User: The target is a two-component response regulator receiver protein from Anaerolinea.

Target sequence: MKPAILILDDDHPTLELYTRELSDEFVVFPCSSTPEAIPLLAREPLAAVVFEPAMENGGGWEFLQSLADFCIPRHIPIIFCSTQDEHRGEIPPEAGVFLVKPVLPNQLAKTLNQLLHPSSSKSKELSA

Starting nanobody: EVQLVESGGGLVQAGGSLRLSCVASGITLGNKYHAWYRQPPGNERDWVATIKGGKTYYADSVKGRFTVSRDNAKNTLYLQMNSLEPEDTATYYCWDLSHHIWGQGTLVTVSS

Co-folded model of the target and the binder:
């Protein structure tokens, strides 16, 4: 069974690229706006979310807290994928990881697989 | 204790109107993401409408017939349903994104 992922990014070429290149391993739900993501978050058993917070003239950053509040208790990791990493410290560590664009689809797939199939205990080896 | 309580469901003839209410307690609705869903008999729960701030969004099947609104003084979310059709028969739920909390639902039956 392929795990389901939601990709939320308002850049249409990025959505097309990620959807095409990740569909062999994942069921991909591409969304170009935050309202499109709402029905999927409530209904689909998502394994992960890929999210570009620099969208909708600040609306994406406002959505981030709601998305994290939803995902963290459900153990749905978020890959934050953006050119803007200045807010990186505002992301709870248990929410997921931050990747600075450009992010190639194979890098994204590797990161998704690491988050979904972690080696036991390796996440505890982080120095402070 | 965050709770959402829906009300206003009932039996209505096709072409009629109903207004559903969803009263929140334990949180302030404010300008955050809230939605209405419906579950037709024997089917999965389907998205109906979303409200965030002053912006509203609707499923294609209800556009022009349904209106979502919020009264922050009463901490209440509304769904105004006009031109009801038998296909609108369902249990209607309100939903809070941040807490992933559903109400208990209110049944709407549209008779032909």
């Amino acid at each position: 069974m392929k795990p389901a992922i939601l990709i939320l990014d308002d850049d249409h070429p990025t959505l097309e690229l990620y959807t095409r290149e990740l569909s062999d391993e994942f069921v991909v739900f591409p969304c170009s706006s935050t309202p499109e993501a709402i029905p999927l978050l409530a209904r689909e058993p998502l394994a992960a979310v890929v999210f570009e917070p620099a969208m909708e003239n600040g609306g994406g950053w406002e959505f981030l807290q709601s998305l994290a509040d939803f995902c963290i208790p459900r153990h749905i990791p978020i890959i934050f994928c953006s050119t803007q990493d200045e807010h990186r410290g505002e992301i709870p560590p248990e929410a997921g990881v931050f990747l600075v664009k450009p992010v190639l689809p194979n890098q994204l797939a590797k990161t998704l697989n690491q988050l979904l199939h972690p080696s036991s205990s390796k996440s505890k080896e982080l120095s402070a | 204790e965050v709770q959402l309580v829906e009300s206003g469901g009932g039996l209505v003839q096709a072409g009629g109107s109903l207004r559903l209410s969803c009263v929140a307690s334990g949180i302030t609705l404010g300008n955050k993401y809230h939605a209405w869903y419906r579950q037709p008999p024997g089917n999965e729960r389907d998205w109906v409408a979303t409200i965030k701030g002053g912006k509203t969004y609707y499923a294609d099947s209800v556009k022009g017939r349904f209106t979502v609104s919020r009264d922050n003084a009463k901490n209440t979310l509304y769904l105004q349903m006009n031109s009801l059709e038998p296909e609108d028969t369902a249990t209607y739920y309100c939903w809070d994104l941040s807490h992933h909390i559903w109400g208990q639902g209110t049944l709407v039956t549209v008779s032909s």

Every structure and binding outcome here comes from computation rather than experiment.

With residues numbered sequentially along each chain, does the binder edit T50N weaken or strengthen binding?

Reply: It weakens predicted binding sharply. The binder's T50, in CDR2, rests against target I38, and with asparagine there is no reliable bound pose. Asparagine is more polar and lacks threonine's methyl group, so it probably suits that hydrophobic neighbor poorly. The starting sequence remains the working design.

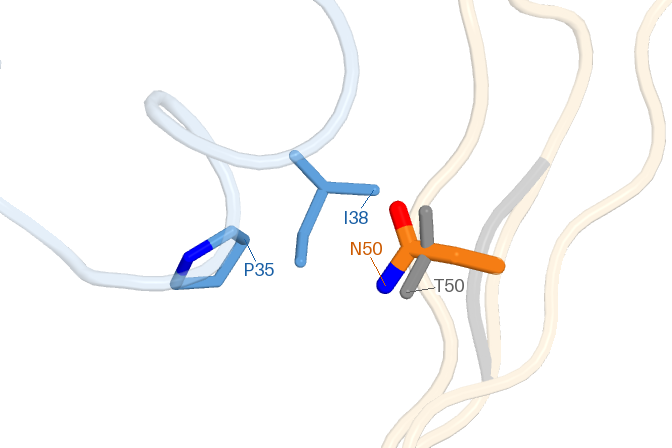
T50N beside target P35 and I38, with the old side chain gray, the new one orange and target residues blue. In every panel, a dashed line is a polar contact in that particular model; the discussion ignores those that don't recur across predictions.

User: Does binding survive L97Q intact?

Reply: No, it is predicted to fall steeply. L97, in the binder's CDR3, sits among target L41, F63, S66 and F70, while the variant cannot be placed with confidence. Glutamine would bring an amide into a mostly oily pocket, likely shedding water without finding enough hydrogen bonds in return.

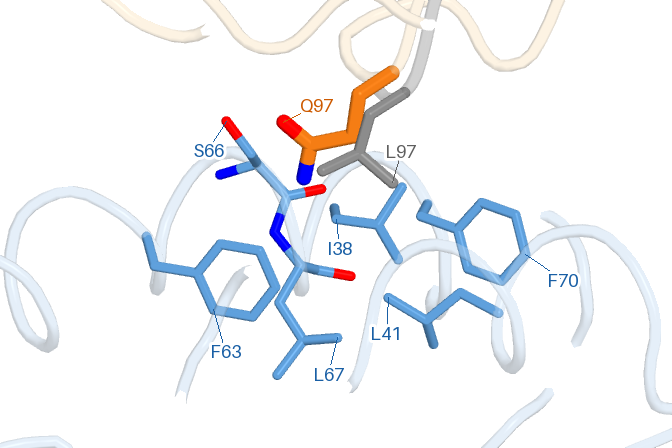
L97Q among target I38, L41, F63, S66, L67 and F70.

User: Suppose H100Y is introduced. What happens to binding?

Reply: It is expected to weaken greatly. The binder's H100, also in CDR3, lies against target F70 and R74. Tyrosine keeps an aromatic ring, yet the pose becomes uncertain. Its extra length, or the loss of histidine's ring nitrogens, may be the difficulty.

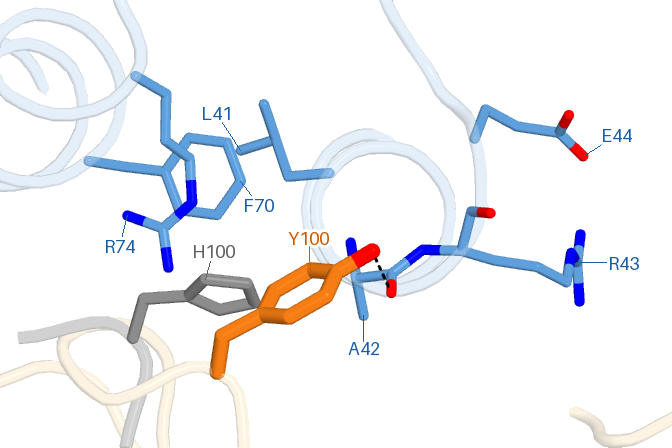
H100Y with target A42, F70 and R74.

User: Do Y33H and H99Q together weaken or strengthen binding?

Reply: They weaken it severely in the prediction. The binder's Y33, in CDR1, hydrogen-bonds to target T34 and nestles against T34, I38 and F63, whereas binder H99 only grazes target R74. No dependable pose remains. Losing tyrosine's broad contact seems the likelier cause, but this round cannot separate the edits.

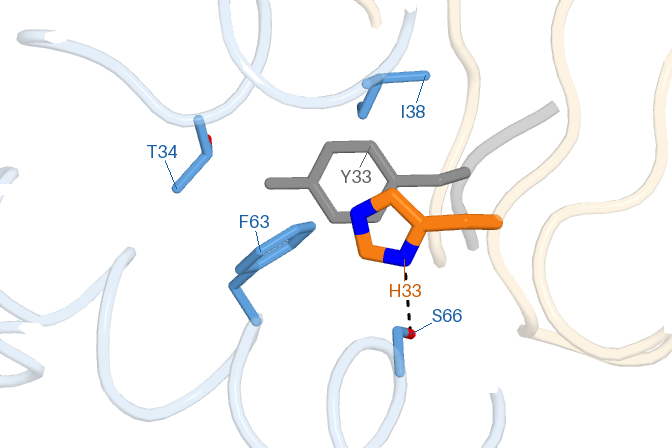
Y33H near target T34, I38, F63 and S66.

User: Does binding come through Y33F and H100K intact?

Reply: No, modelled binding drops a long way, leaving the pose unresolved. Phenylalanine lacks the hydroxyl that lets binder Y33 bond to target T34. Lysine replaces the ring against target F70 with a flexible chain whose positive charge may repel target R74. Either could be responsible.

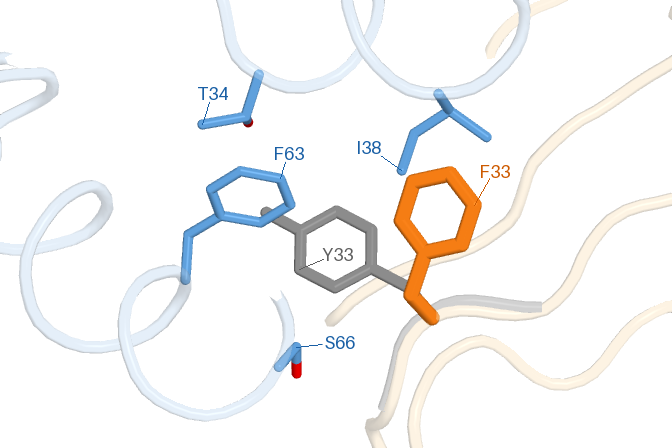
Y33F near target T34, I38, F63 and S66.

User: Suppose the binder takes T50Y and S98R. What then?

Reply: Predicted binding becomes much weaker, with no convincing placement. Tyrosine may be too bulky for the space beside target I38. In CDR3, binder S98 hydrogen-bonds to target S66, a short-range link that a long arginine might not reproduce.

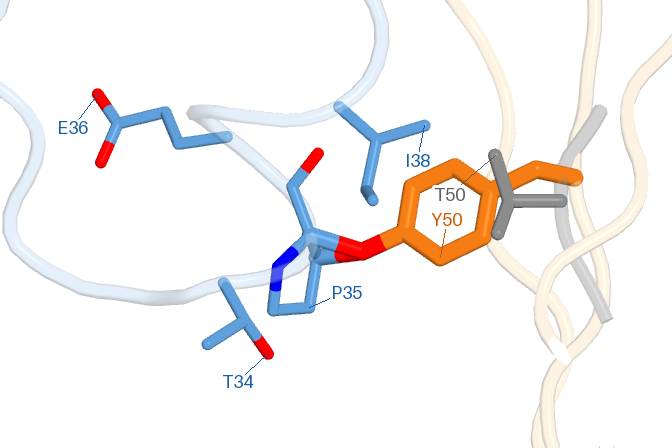
T50Y beside target T34, P35, E36 and I38.

User: Do G54S and Y57W weaken or strengthen binding?

Reply: They strengthen predicted binding, and both enter the working design. In the binder's CDR2, position 54 makes no consistent target contact as glycine or serine, while position 57 leans on target P35 with either ring. Aromatic faces pair well with proline, and tryptophan offers a broader one. That is a plausible explanation, though serine could also help by restricting the loop's flexibility.

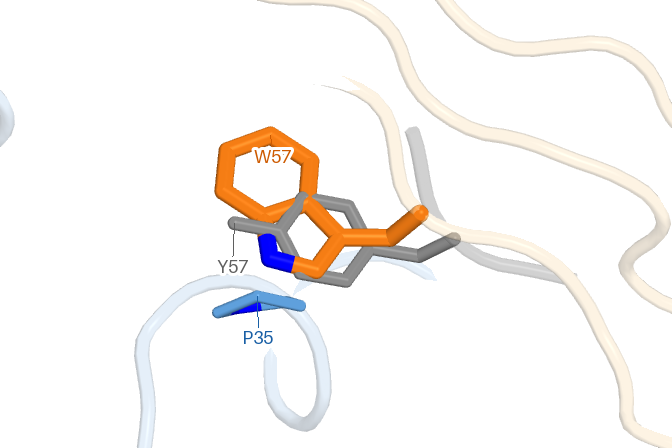
Y57W against target P35.

User: Does the new working design's binding survive Y33G and L97M?

Reply: No, it is computed to weaken drastically, and the pose is no longer trustworthy. Binder Y33 now contacts target I38 and F63, and glycine removes that side chain entirely. Methionine keeps binder position 97 hydrophobic, but is more flexible than leucine and may fit less snugly. Its own effect cannot be judged from this pair.

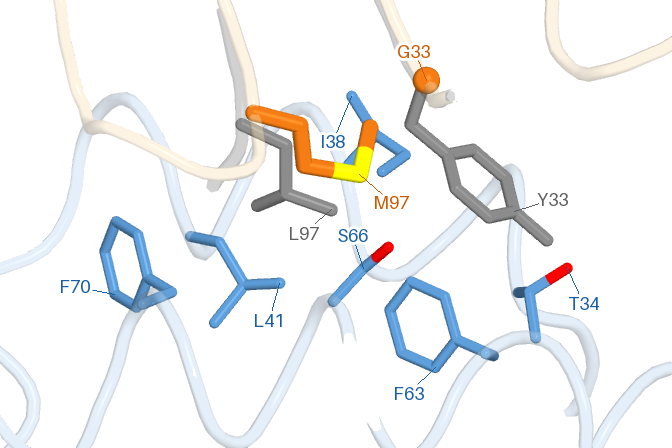
Y33G and L97M with target I38, L41, F63 and F70.

User: What would happen with Y33I and L97K?

Reply: A large loss of binding is predicted, with no clear bound arrangement. Isoleucine is hydrophobic but lacks tyrosine's reach across target I38 and F63. Lysine would put a charge among target L41, F63 and F70, and burying an unpaired charge is usually costly.

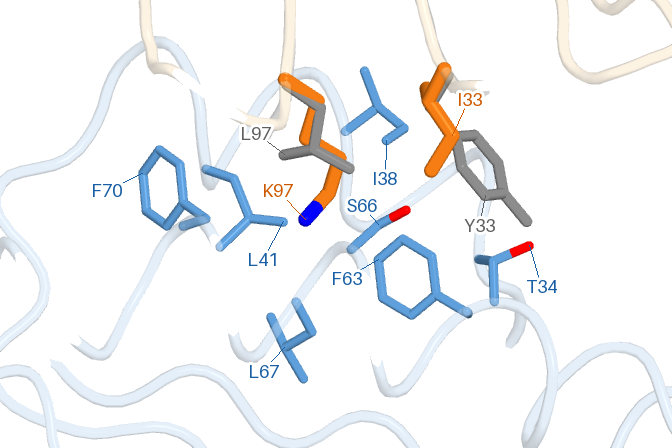
Y33I and L97K with target I38, L41, F63 and F70.

User: Is binding weaker or stronger with L97N and H99R?

Reply: Far weaker, according to a prediction that leaves the binder's placement in doubt. Asparagine is close to leucine in size but polar, probably a poor match for the hydrophobic pocket. Binder H99 has a backbone hydrogen bond with target R74 in the working design. Arginine could in principle keep it, but would bring like charges close together.

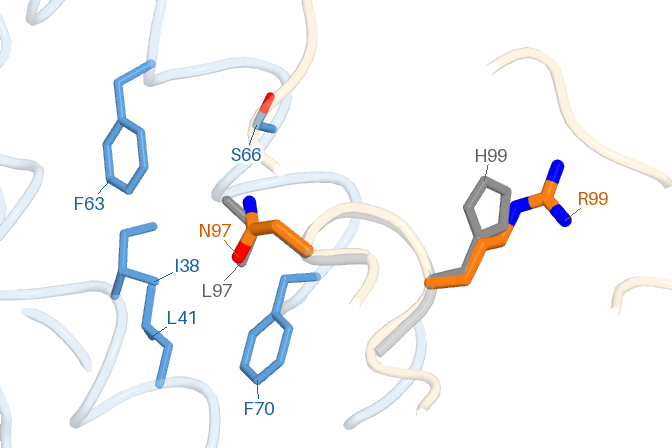
L97N and H99R with target L41, F63, S66 and F70.

User: Does binding hold up under L97F and S98R?

Reply: No, it is expected to fall heavily. Phenylalanine is hydrophobic, but its rigid ring may crowd target L41, F63 and F70. Binder S98 now touches target D69, so arginine might seem to offer a salt bridge, yet no credible pose emerges to support one.

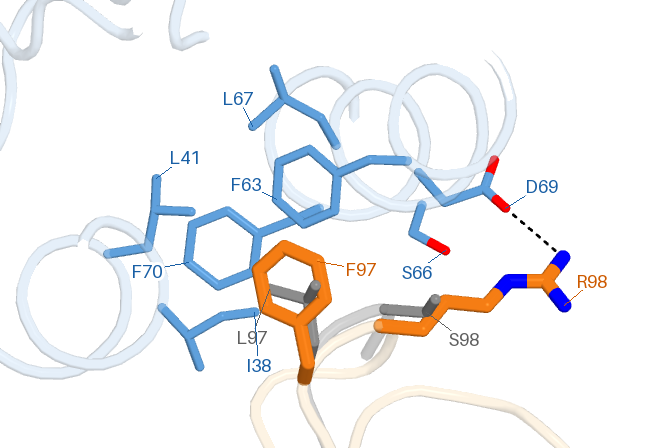
L97F and S98R with target L41, F63, D69 and F70.

User: Suppose Y33M is made alone. How does binding respond?

Reply: It weakens greatly in the prediction, and the binder has no well-defined pose. This round isolates binder position 33 and suggests that hydrophobicity alone is insufficient there. Target I38 and F63 seem to favor tyrosine's flat ring over a flexible chain.

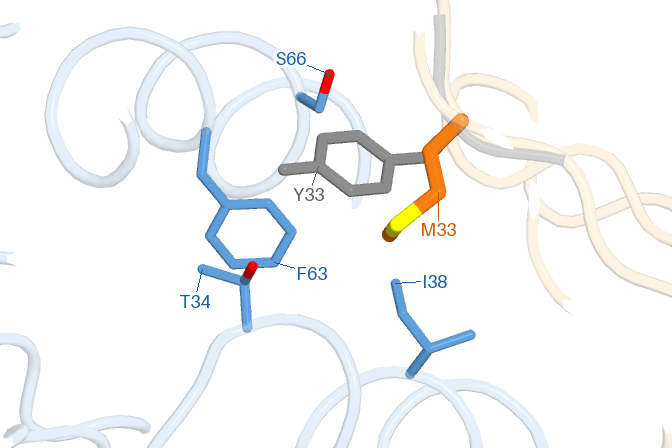
Y33M near target T34, I38, F63 and S66.

User: Do Y33E and S98E weaken or strengthen binding?

Reply: They weaken modelled binding sharply, with no reliable pose. One glutamate replaces the ring on hydrophobic target I38 and F63, and the other would sit by the negatively charged target D69. Charge burial and repulsion may both contribute.

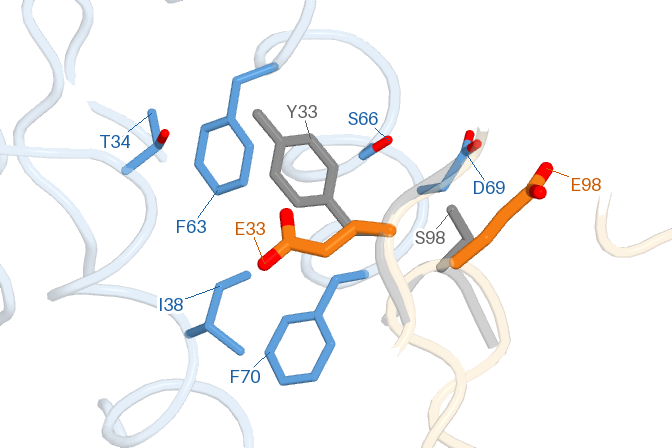
Y33E and S98E with target I38, F63, S66 and D69.

User: Does binding survive K52S and W57K intact?

Reply: No, it is predicted to weaken, though less dramatically, and the binder shifts. Binder K52 loses its salt bridge to target E62, with serine bonding to that residue's backbone instead. Binder K57 still touches target P35 and also reaches E56, but offers no aromatic face.

In the shifted pose, binder K32 gains contact with target Q65 and S66 and a salt bridge to D69. Meanwhile, binder Y37 loses its hydrogen bond to the target's I38 backbone and its contact with A42, and binder W47 leaves target P39. The gains apparently fail to cover the losses, and neither edit is kept.

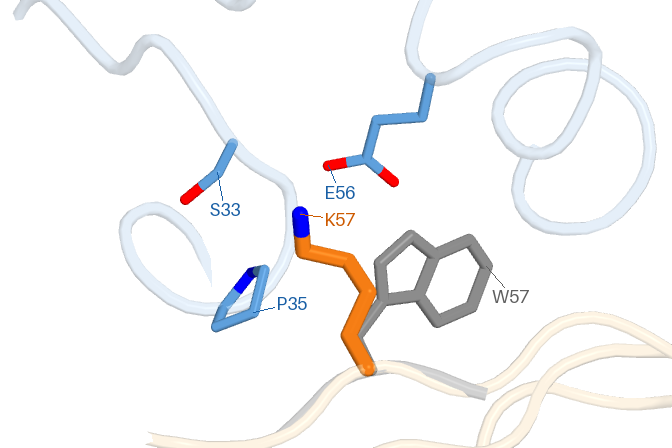
W57K with target S33, P35 and E56.

User: Suppose K52Q is introduced. What happens to binding?

Reply: It is predicted to improve, so K52Q joins G54S and Y57W in the working design. The binder gives up its salt bridge to target E62, which glutamine only brushes. The contacts do not explain the gain, although exposed salt bridges often contribute little because water already stabilizes both charges.

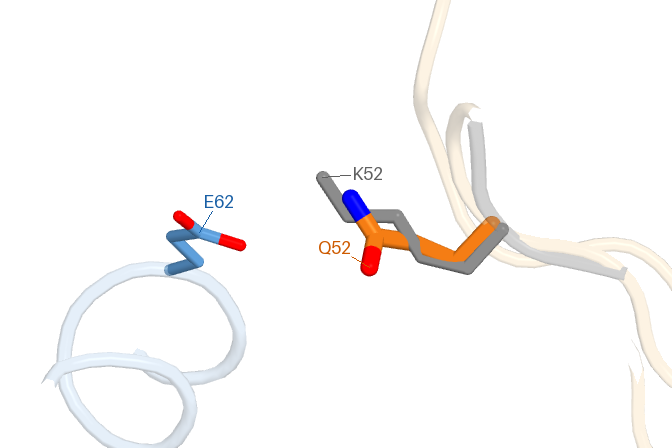
K52Q beside target E62.

User: With Q52 in the binder, does Y33M weaken or strengthen binding?

Reply: It again weakens predicted binding greatly, this time with a pose to inspect. Binder M33 still touches target I38 and F63 and adds a backbone hydrogen bond with S66, while binder Q52 reaches target F63. However, binder Y37 and E44 lose their packing against target A42 and R43, respectively. Tyrosine may therefore help seat the wider interface, and touching the same neighbors need not mean fitting equally well.

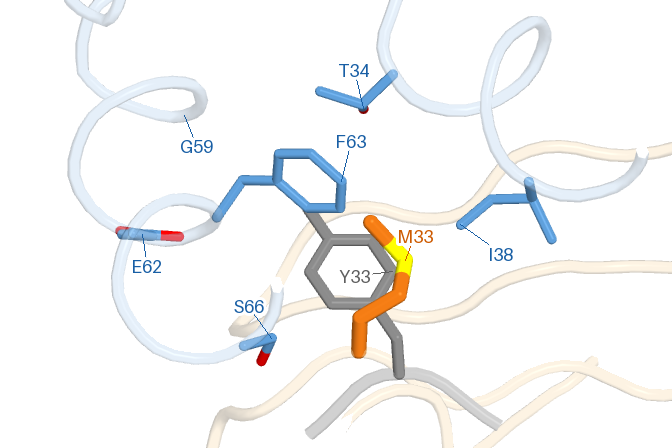
Y33M with target I38, E62, F63 and S66.

User: Does binding stay intact with T50Q?

Reply: No, computed binding falls steeply and the pose becomes doubtful. Binder T50 only skims target I38 in the working design, so lost contact alone explains little. Taken with the asparagine and tyrosine variants, this suggests that threonine's compact, branched shape suits the space or supports the binder's local structure.

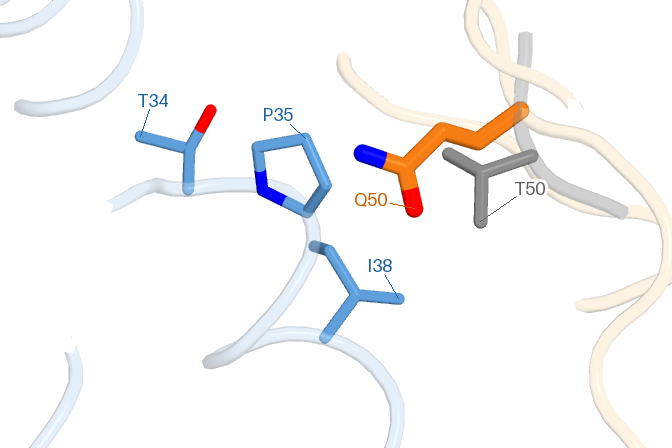
T50Q beside target T34, P35 and I38.

User: What would A35G do to binding?

Reply: It is expected to improve binding, and the edit is kept. Binder A35, in CDR1, lightly touches target I38, while glycine makes no lasting target contact. Elsewhere, binder Y37 gains contact with target P39, and binder E44 and S98 lose packing against target R43 and D69, respectively. Removing a methyl group may let the surrounding surface settle more comfortably, though that is an inference.

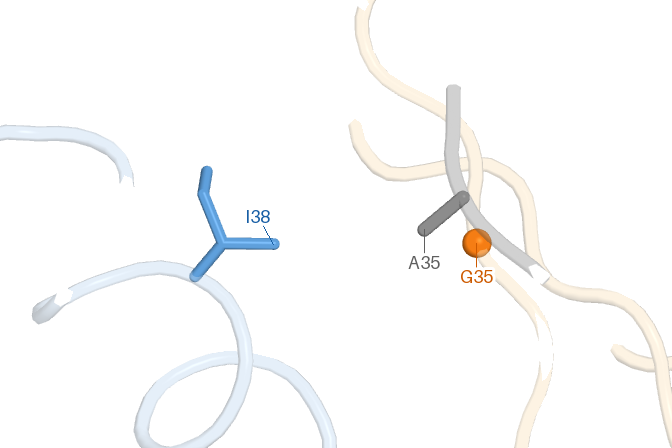
A35G beside target I38.

User: Which design comes out best overall?

Reply: The working design carrying A35G, K52Q, G54S and Y57W. Its predicted binding is far better than the starting nanobody's, and its interface is modelled with confidence.

Final sequence: EVQLVESGGGLVQAGGSLRLSCVASGITLGNKYHGWYRQPPGNERDWVATIQGSKTWYADSVKGRFTVSRDNAKNTLYLQMNSLEPEDTATYYCWDLSHHIWGQGTLVTVSS

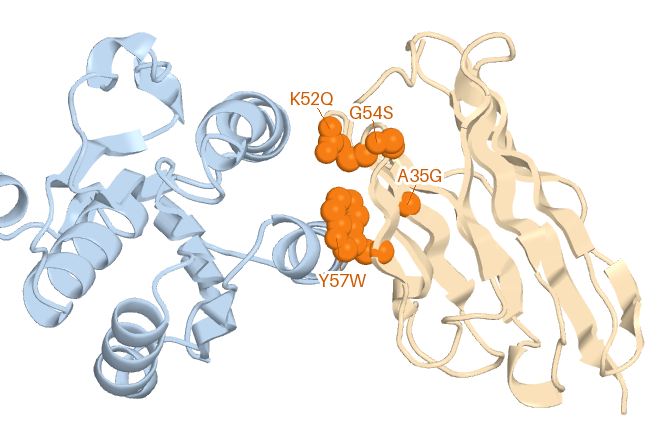
The whole final complex, with the target pale blue, the binder pale orange and side chains that differ from the start as orange spheres.

User: What does this target want from a binder?

Reply: The predictions favor closely fitted hydrophobic and aromatic side chains over its helical surface. At the center, binder Y33 covers target I38 and F63, binder L97 sits among target L41, F63 and F70, and binder W95 meets target I38, L41 and A42. Binder H100 lies against target A42, F70 and R74, hydrogen-bonding to R74, and the compact binder T50 touches target I38.

Around these, binder W57 rests on target P35, and the framework's Y37, W47 and W102 together cover target P39, A42 and R43. Target R43 also forms a salt bridge with binder E44 and a backbone hydrogen bond with binder R45. These framework residues and W95 are never edited, so their roles rest on modelled contacts alone.

In the binder, the predictions favor keeping tyrosine at 33, threonine at 50, leucine at 97 and histidine at 100, with glycine at 35, neutral glutamine at 52, and S54 paired with W57. They disfavor methionine at 33, amides at 50, glutamine at 97 and tyrosine at 100. Charged replacements at 33, 57 and 97 through 100 also fare poorly, though only paired edits support that warning. Overall, they favor preserving the central side chains and making modest adjustments around them.